# Substitutions in a minibinder against phosphoribosylpyrophosphate synthetase

The target was phosphoribosylpyrophosphate synthetase from Bacteroidota.

Target sequence: MSNEYAKNERDNIEKYQAKGYTSNFSVVDGKLVDVEEKTKYTPQQVFVVEEHRYEGMSNPSDMSILYVIKTEDNNKGTALIGYGPTGNLNAAEFFKDIPKENYNN

Starting binder sequence: PPLSRYERNVYRMIVKTIFGKRLKKMLEEGRITEEQEKSFYYLLRYLWDYYVKEGLFKNEKDVKKFLEFVKNLVEELIQ

Modelled complex:
Amino acid sequence: MSNEYAKNERDNIEKYQAKGYTSNFSVVDGKLVDVEEKTKYTPQQVFVVEEHRYEGMSNPSDMSILYVIKTEDNNKGTALIGYGPTGNLNAAEFFKDIPKENYNN
Amino acid sequence: PPLSRYERNVYRMIVKTIFGKRLKKMLEEGRITEEQEKSFYYLLRYLWDYYVKEGLFKNEKDVKKFLEFVKNLVEELIQ
Repeated sequence: MSNEYAKNERDNIEKYQAKGYTSNFSVVDGKLVDVEEKTKYTPQQVFVVEEHRYEGMSNPSDMSILYVIKTEDNNKGTALIGYGPTGNLNAAEFFKDIPKENYNN
Repeated sequence: PPLSRYERNVYRMIVKTIFGKRLKKMLEEGRITEEQEKSFYYLLRYLWDYYVKEGLFKNEKDVKKFLEFVKNLVEELIQ
């Protein structure tokens, strides 16, 4: 069961999936990882096409950023990064380390 | 010049994670209530948005000072 913010996140994921951004990415041990293919990427190999920030109204500790990503080997997908009390600073540091020129290219 | 939009999103993520973990600890220690925890998240959001609007974040050092400022403000508000 989803709330309004979870629905909006799902809607945007589906929108970008329809545009070919079908891979699912996560940050593990300082690398962006394609969850299904297990391919790993450094920050330098990652391009951020769009970013969408979601913050909960009824629970302000529920927040996330949806990153729409293309890699240098043309792997296209999304990463949903949660933050707040359960957040992972290592994930945030990965996105901090992505070169400025790779954002919104 | 102020931080770019992407830099602000990353730093917001970092700040809210650190601040959130601090609030969770204070809640677990009984120093604040759940209602106060929620209120302090709204305070952070309001102040962050104000600093962005006014162009007060020019580098990472400004973000660190902001985090220390808000942490200290919370301590003052709860004694």

None of these binders was made or assayed, so all structures and effects on binding are predictions.

## M13I+E60N

The starting binder served as the first working design, and its M13I+E60N mutant was predicted to bind far more weakly. Binder M13, in helix 1, had rested against target Y67, Y83 and A92, while binder E60, in helix 3, had formed a salt bridge with target K96. The mutant could not be placed reliably. A shorter, branched side chain and a lost charge were both plausible causes.

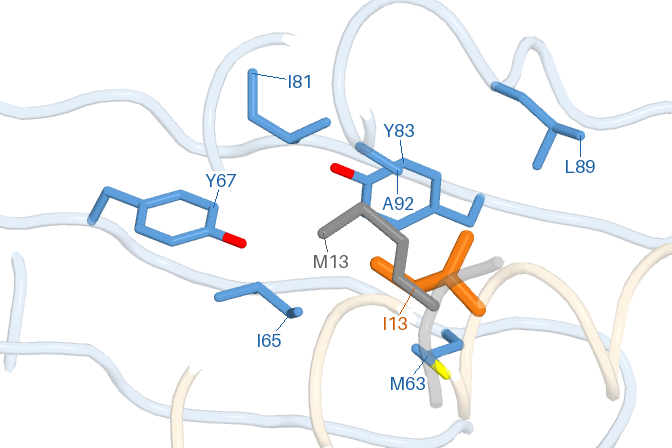
M13I near target Y67, Y83 and A92, with the old side chain gray, the new one orange and target residues blue. These views use one predicted model apiece and draw its polar contacts as dashes; some don't hold up in repeat predictions, and the text doesn't count them.

## N9Y+Y42V

N9Y+Y42V was far inferior by the score. Binder N9, in helix 1, had hydrogen-bonded to target E51. Binder Y42, in helix 2, had bonded to the backbone of target M57 and leaned on P60. No dependable complex emerged. Tyrosine may have crowded position 9, and valine had no hydroxyl to offer the target backbone, but the effects could not be separated.

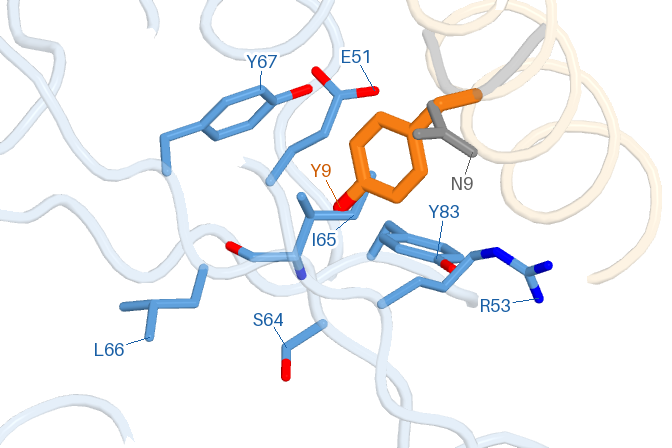
N9Y overlaid on the working design's pose, near target E51, R53 and I65.

## Y41L

Y41L was predicted to weaken binding greatly. The helix 2 tyrosine had lain against target loop residues P60 and S61, and with leucine the binder's position became uncertain. Those contacts alone did not explain so large a loss.

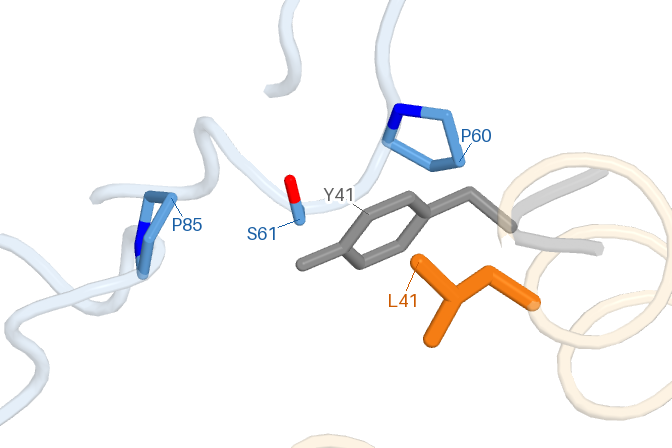
Y41L beside target P60, S61 and P85.

## E60A

On its own, E60A was predicted to be harmful. Alanine removed the helix 3 carboxylate that had paired with target K96. The mutant gave no trustworthy structure, but the result suggested that this salt bridge contributed.

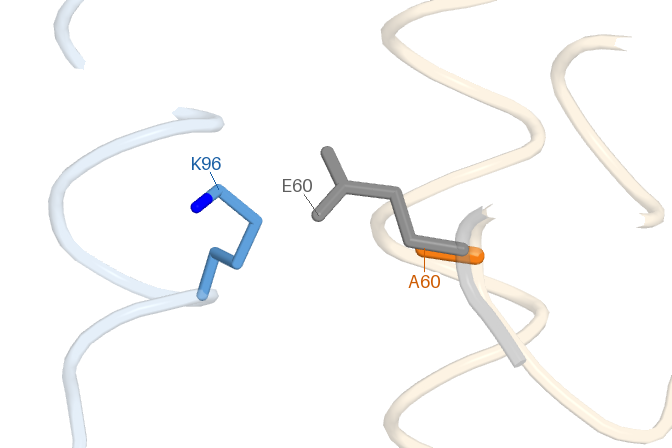
E60A beside target K96.

## K16R

The K16R mutant was inferior by the score. The helix 1 lysine had paired with target E55 while lying against M63 and Y83. Arginine kept the charge, yet its placement was unresolved. Positive charge was evidently not sufficient, and the broad, polar guanidinium group may have suited those nonpolar neighbors poorly.

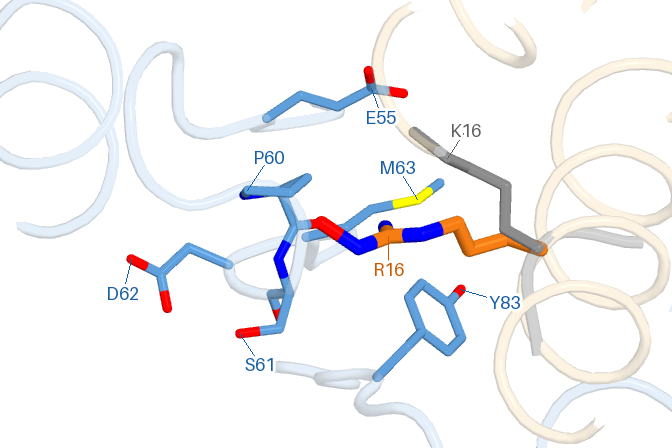
K16R near target E55, M63 and Y83.

## R12P+I14L

A large loss of binding was predicted for R12P+I14L, both in helix 1. Binder R12 had formed a salt bridge with target E55 and lain against the like-charged R53, while binder I14 had touched target L89 and A92. No convincing arrangement was found. Proline lacks a backbone amide hydrogen and probably disturbed the helix as well as removing the salt bridge, although leucine's share remained unknown.

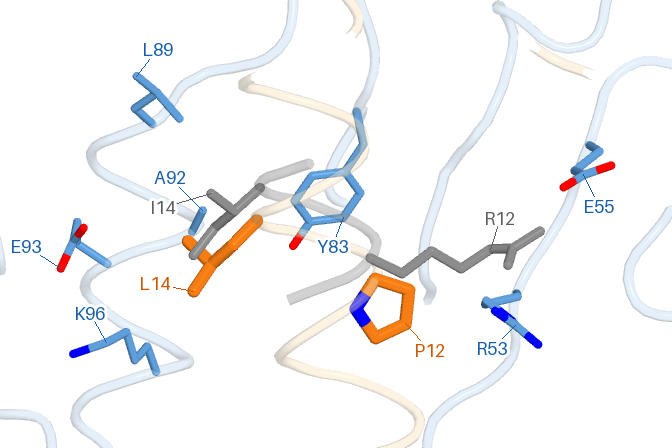
R12P+I14L with target R53, E55, L89 and A92.

## Y6S

Y6S was predicted to strengthen binding greatly. Near the start of helix 1, tyrosine had rested on target K100 and Y103. Serine kept the Y103 contact and added a hydrogen bond to target E51, while binder M13 gained contact with target I65. The small hydroxyl side chain may have let the helix settle better against the target's strands. This mutant became the working design.

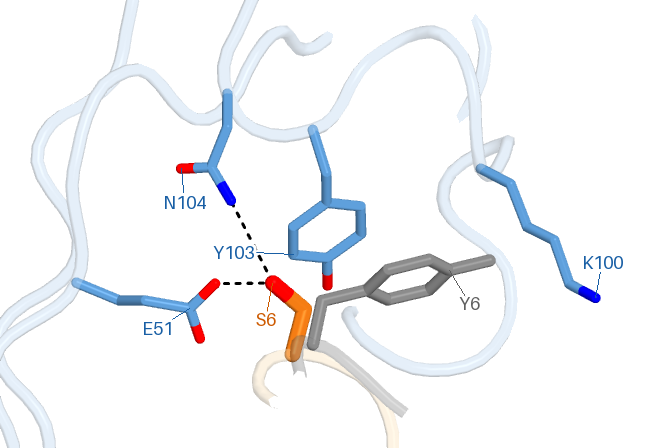
Y6S among target E51, K100 and Y103.

## Y41L on the Y6S background

With S6 in place, Y41L was predicted to be helpful. Leucine retained the contacts with target P60 and S61 and also reached P85, whose nonpolar ring suited an aliphatic partner. Binder R12 gained contact with target Y83, although binder I14 and K24 lost their respective contacts with target A92 and P85.

The same substitution had scored far worse in the starting binder, so its value depended on position 6, perhaps through the way the whole binder was seated. The working design now carried Y6S+Y41L.

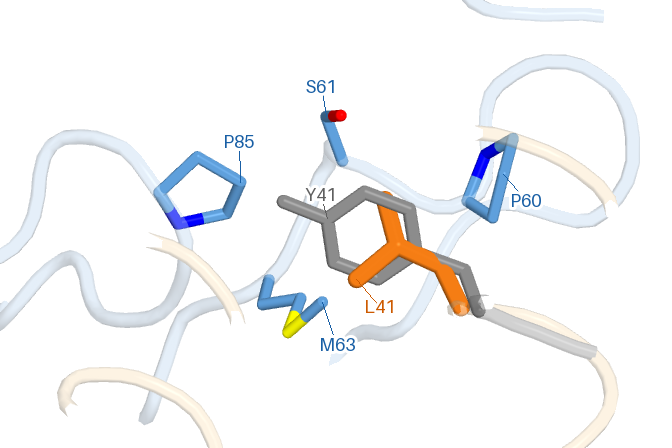
Y41L with target P60, S61, M63 and P85.

## I14D

I14D was predicted to be very harmful. The helix 1 isoleucine had only grazed target L89, A92, E93 and K96, yet the mutant had no well-defined binding mode. Aspartate may have brought an unwelcome charge near nonpolar residues and the acidic E93, and it also supports helices poorly. Light contact did not make the position freely replaceable.

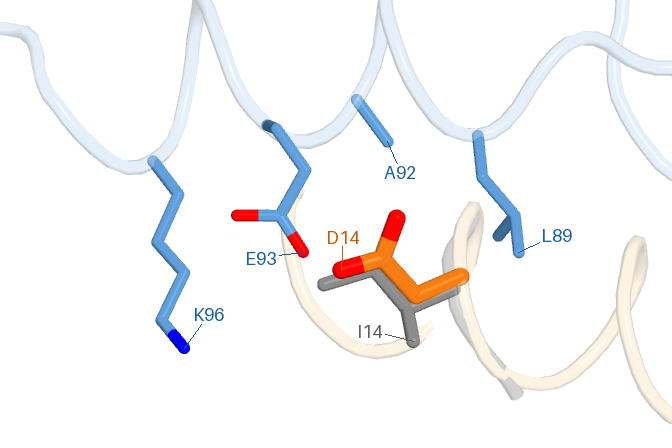
I14D overlaid on the working design's pose, near target L89, A92, E93 and K96.

## R45K

By the score, R45K was far inferior to the working design. From helix 2, arginine had made both a salt bridge with target E55 and a hydrogen bond to the backbone of G56. The lysine mutant could not be positioned with confidence. Its charge was unchanged, which pointed to arginine's reach and multiple hydrogen-bond donors as the useful features.

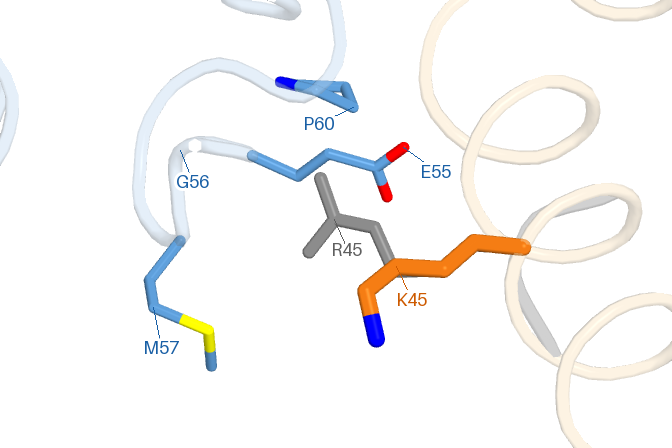
R45K overlaid on the working design's pose, near target E55 and G56.

## R12M

R12M was predicted to weaken binding sharply. Methionine removed a like-charge encounter with target R53 and touched M63, but gave up the salt bridge to E55 and the packing against R53 and Y83. Binder K16 also lost its bridge to target E55, and binder R45 its bond to target G56. Arginine thus appeared to support a polar network worth more than any repulsion it incurred.

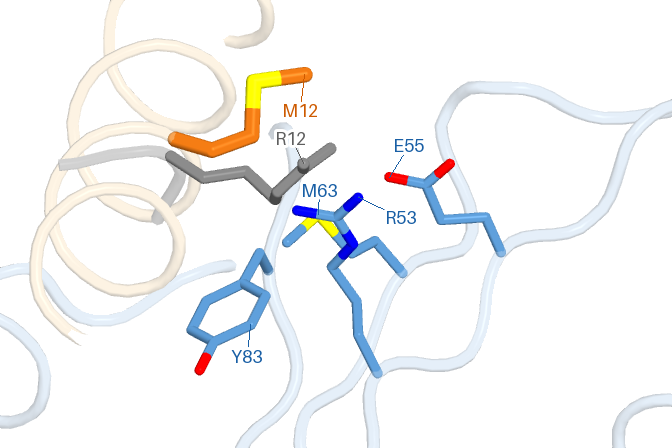
R12M among target R53, E55, M63 and Y83.

## V10I+K21M

Together, V10I+K21M were predicted to be severely harmful. In helix 1, V10 had nestled against target F95 and K96, and binder K21 had hydrogen-bonded to the backbone of target P85 and G87. The mutant's contacts could not be assigned. Isoleucine may have been too bulky, and methionine could not donate lysine's hydrogen bonds. Either could have accounted for the loss.

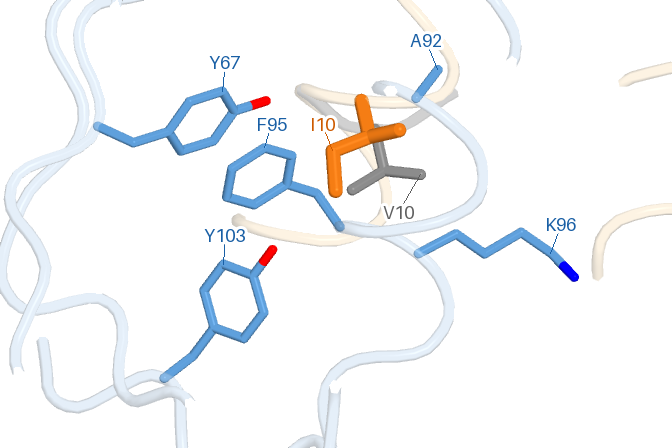
V10I near target Y67, F95 and K96.

## R45L

Much weaker binding was predicted for R45L. No reliable complex was obtained, but leucine could neither pair with target E55 nor bond through its side chain to G56. Together with the lysine mutant, this suggested a specific need for the guanidinium group.

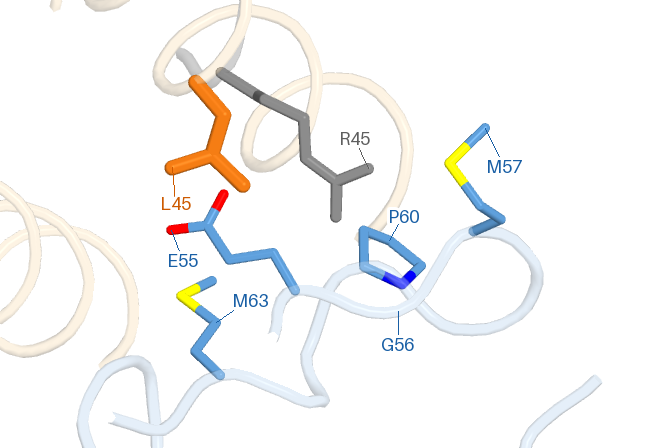
R45L overlaid on the working design's pose, near target E55, G56 and P60.

## L41E

L41E proved far inferior by the score. Leucine had contacted target P60, S61 and P85, whereas glutamate left the binding geometry unsettled. A carboxylate between these prolines would probably have shed water without gaining a compensating positive partner.

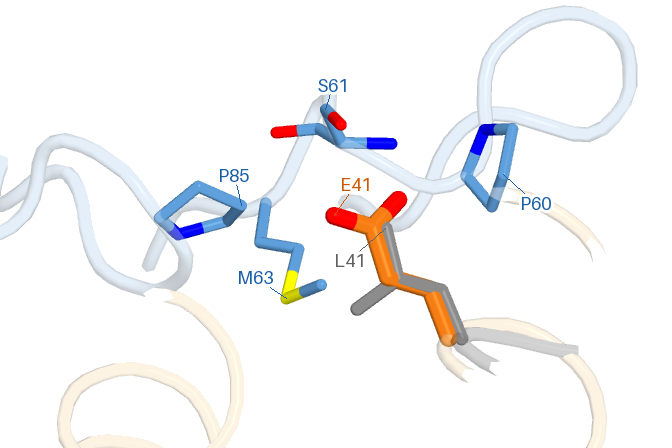
L41E overlaid on the working design's pose, near target P60, S61 and P85.

## K16F+I18N

K16F+I18N, both in helix 1, was predicted to strengthen binding. Phenylalanine surrendered the salt bridge to target E55 but kept contact with M63 and Y83, good partners for an aromatic ring. Asparagine only brushed target L89, against which isoleucine had packed. Elsewhere, binder R12 gained a hydrogen bond to target Y83, and binder R45 came to rest on target P60 and bonded to its backbone.

A better nonpolar fit at position 16 was a plausible explanation, although neither substitution was examined alone. Both were carried into the working design.

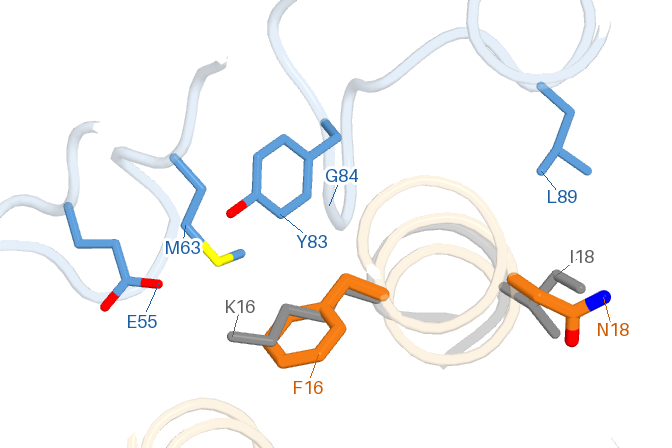
K16F+I18N with target E55, M63, Y83 and L89.

## G20S+L41F

The G20S+L41F mutant was predicted to bind much more weakly. Binder G20, in helix 1, had lain just within reach of target G84 and P85, and binder L41 against target P60 and P85. The mutant was modelled in a different pose, with F41 on target E9, R10 and I13, and S20 skimming that same isoleucine. Enlarging both residues near target P85 may have crowded the original site.

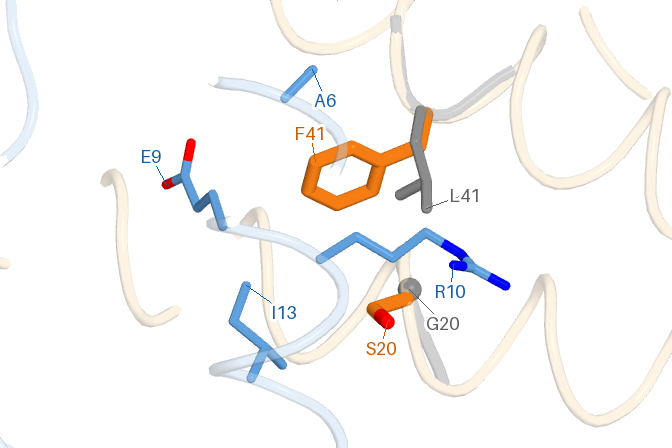
G20S+L41F near target E9, R10 and I13, with the earlier binder overlaid on the mutant's pose.

## M13Y+F16T

M13Y+F16T was predicted to be highly harmful. Binder M13 had occupied a patch formed by target I65, Y67, I81, Y83 and A92, while binder F16 covered target M63 and Y83. The mutant found no credible placement. A rigid tyrosine may have fitted poorly where methionine could flex, and threonine offered less nonpolar surface than phenylalanine.

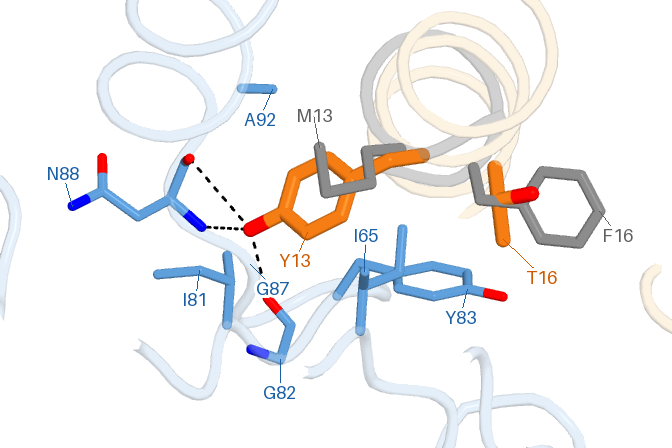
M13Y+F16T near target I65, I81, Y83 and A92.

## N9D+R12F

N9D+R12F was greatly inferior by the score. Binder N9 had hydrogen-bonded to both target E51 and R53. Aspartate formed a salt bridge with R53 but brought its charge close to the acidic E51. Phenylalanine at binder position 12 lay against target R53, M63 and Y83, without arginine's bridge to E55 or bond to Y83. Binder M13 and L41 also lost touch with target I65 and P85, respectively. The new contacts apparently could not replace the polar network.

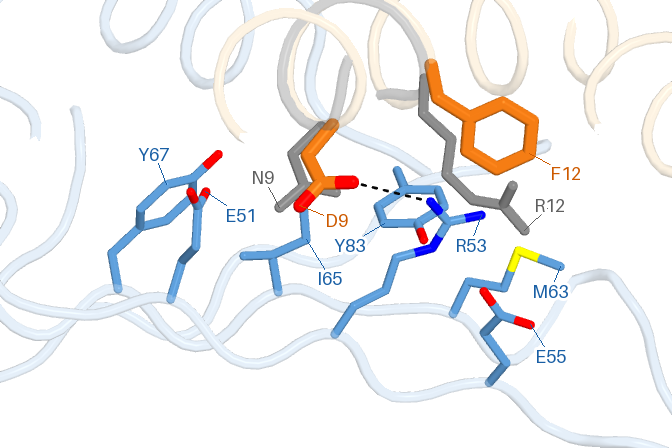
N9D+R12F among target E51, R53, E55 and Y83.

## The Y6S+K16F+I18N+Y41L design

The best design overall carried Y6S+K16F+I18N+Y41L. It was far superior to the starting binder by the score, and its interface was modelled with confidence.

Final binder sequence: PPLSRSERNVYRMIVFTNFGKRLKKMLEEGRITEEQEKSFLYLLRYLWDYYVKEGLFKNEKDVKKFLEFVKNLVEELIQ

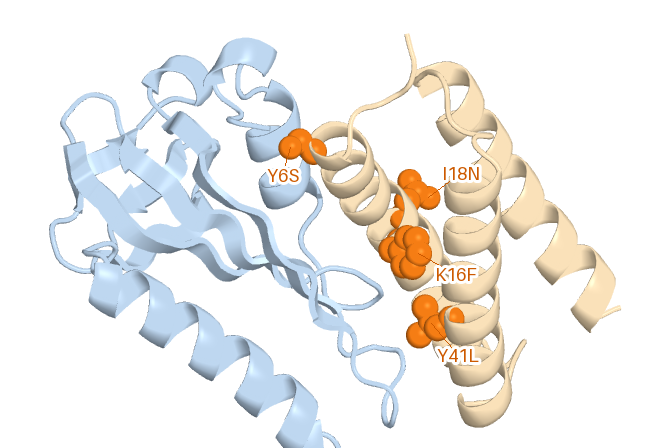
The whole final complex, with the target pale blue, the binder pale orange and side chains that differ from the start as orange spheres.

## What the target wanted from a binder

Along helix 1, the predictions favored a nonpolar center: valine at 10 against target F95 and K96, flexible methionine at 13 in the patch around target Y67 and Y83, and phenylalanine at 16, introduced with N18, against target M63 and Y83. Polar residues bordered it. A small serine at 6 bonded to target E51 and N105, a neutral amide at 9 linked target E51 and R53, and arginine at 12 engaged target E55 and Y83. Binder T17 and K21 bonded to the backbone of the target's G84–G87 loop.

On helix 2, the predictions favored leucine at 41 between target P60 and P85, provided binder S6 was present, with tyrosine at 42 and arginine at 45 bonding to the backbone of the target's G56–D62 loop. Binder E7 and E60 supplied acidic partners for target K100 and K96, respectively.

The predictions disfavored acidic residues at binder positions 14 and 41, arginine at 16, and the replacements tried for R12, R45 and E60. Paired substitutions argued less directly against proline within helix 1, a branched or aromatic residue at 13, and added bulk at 20 and 41.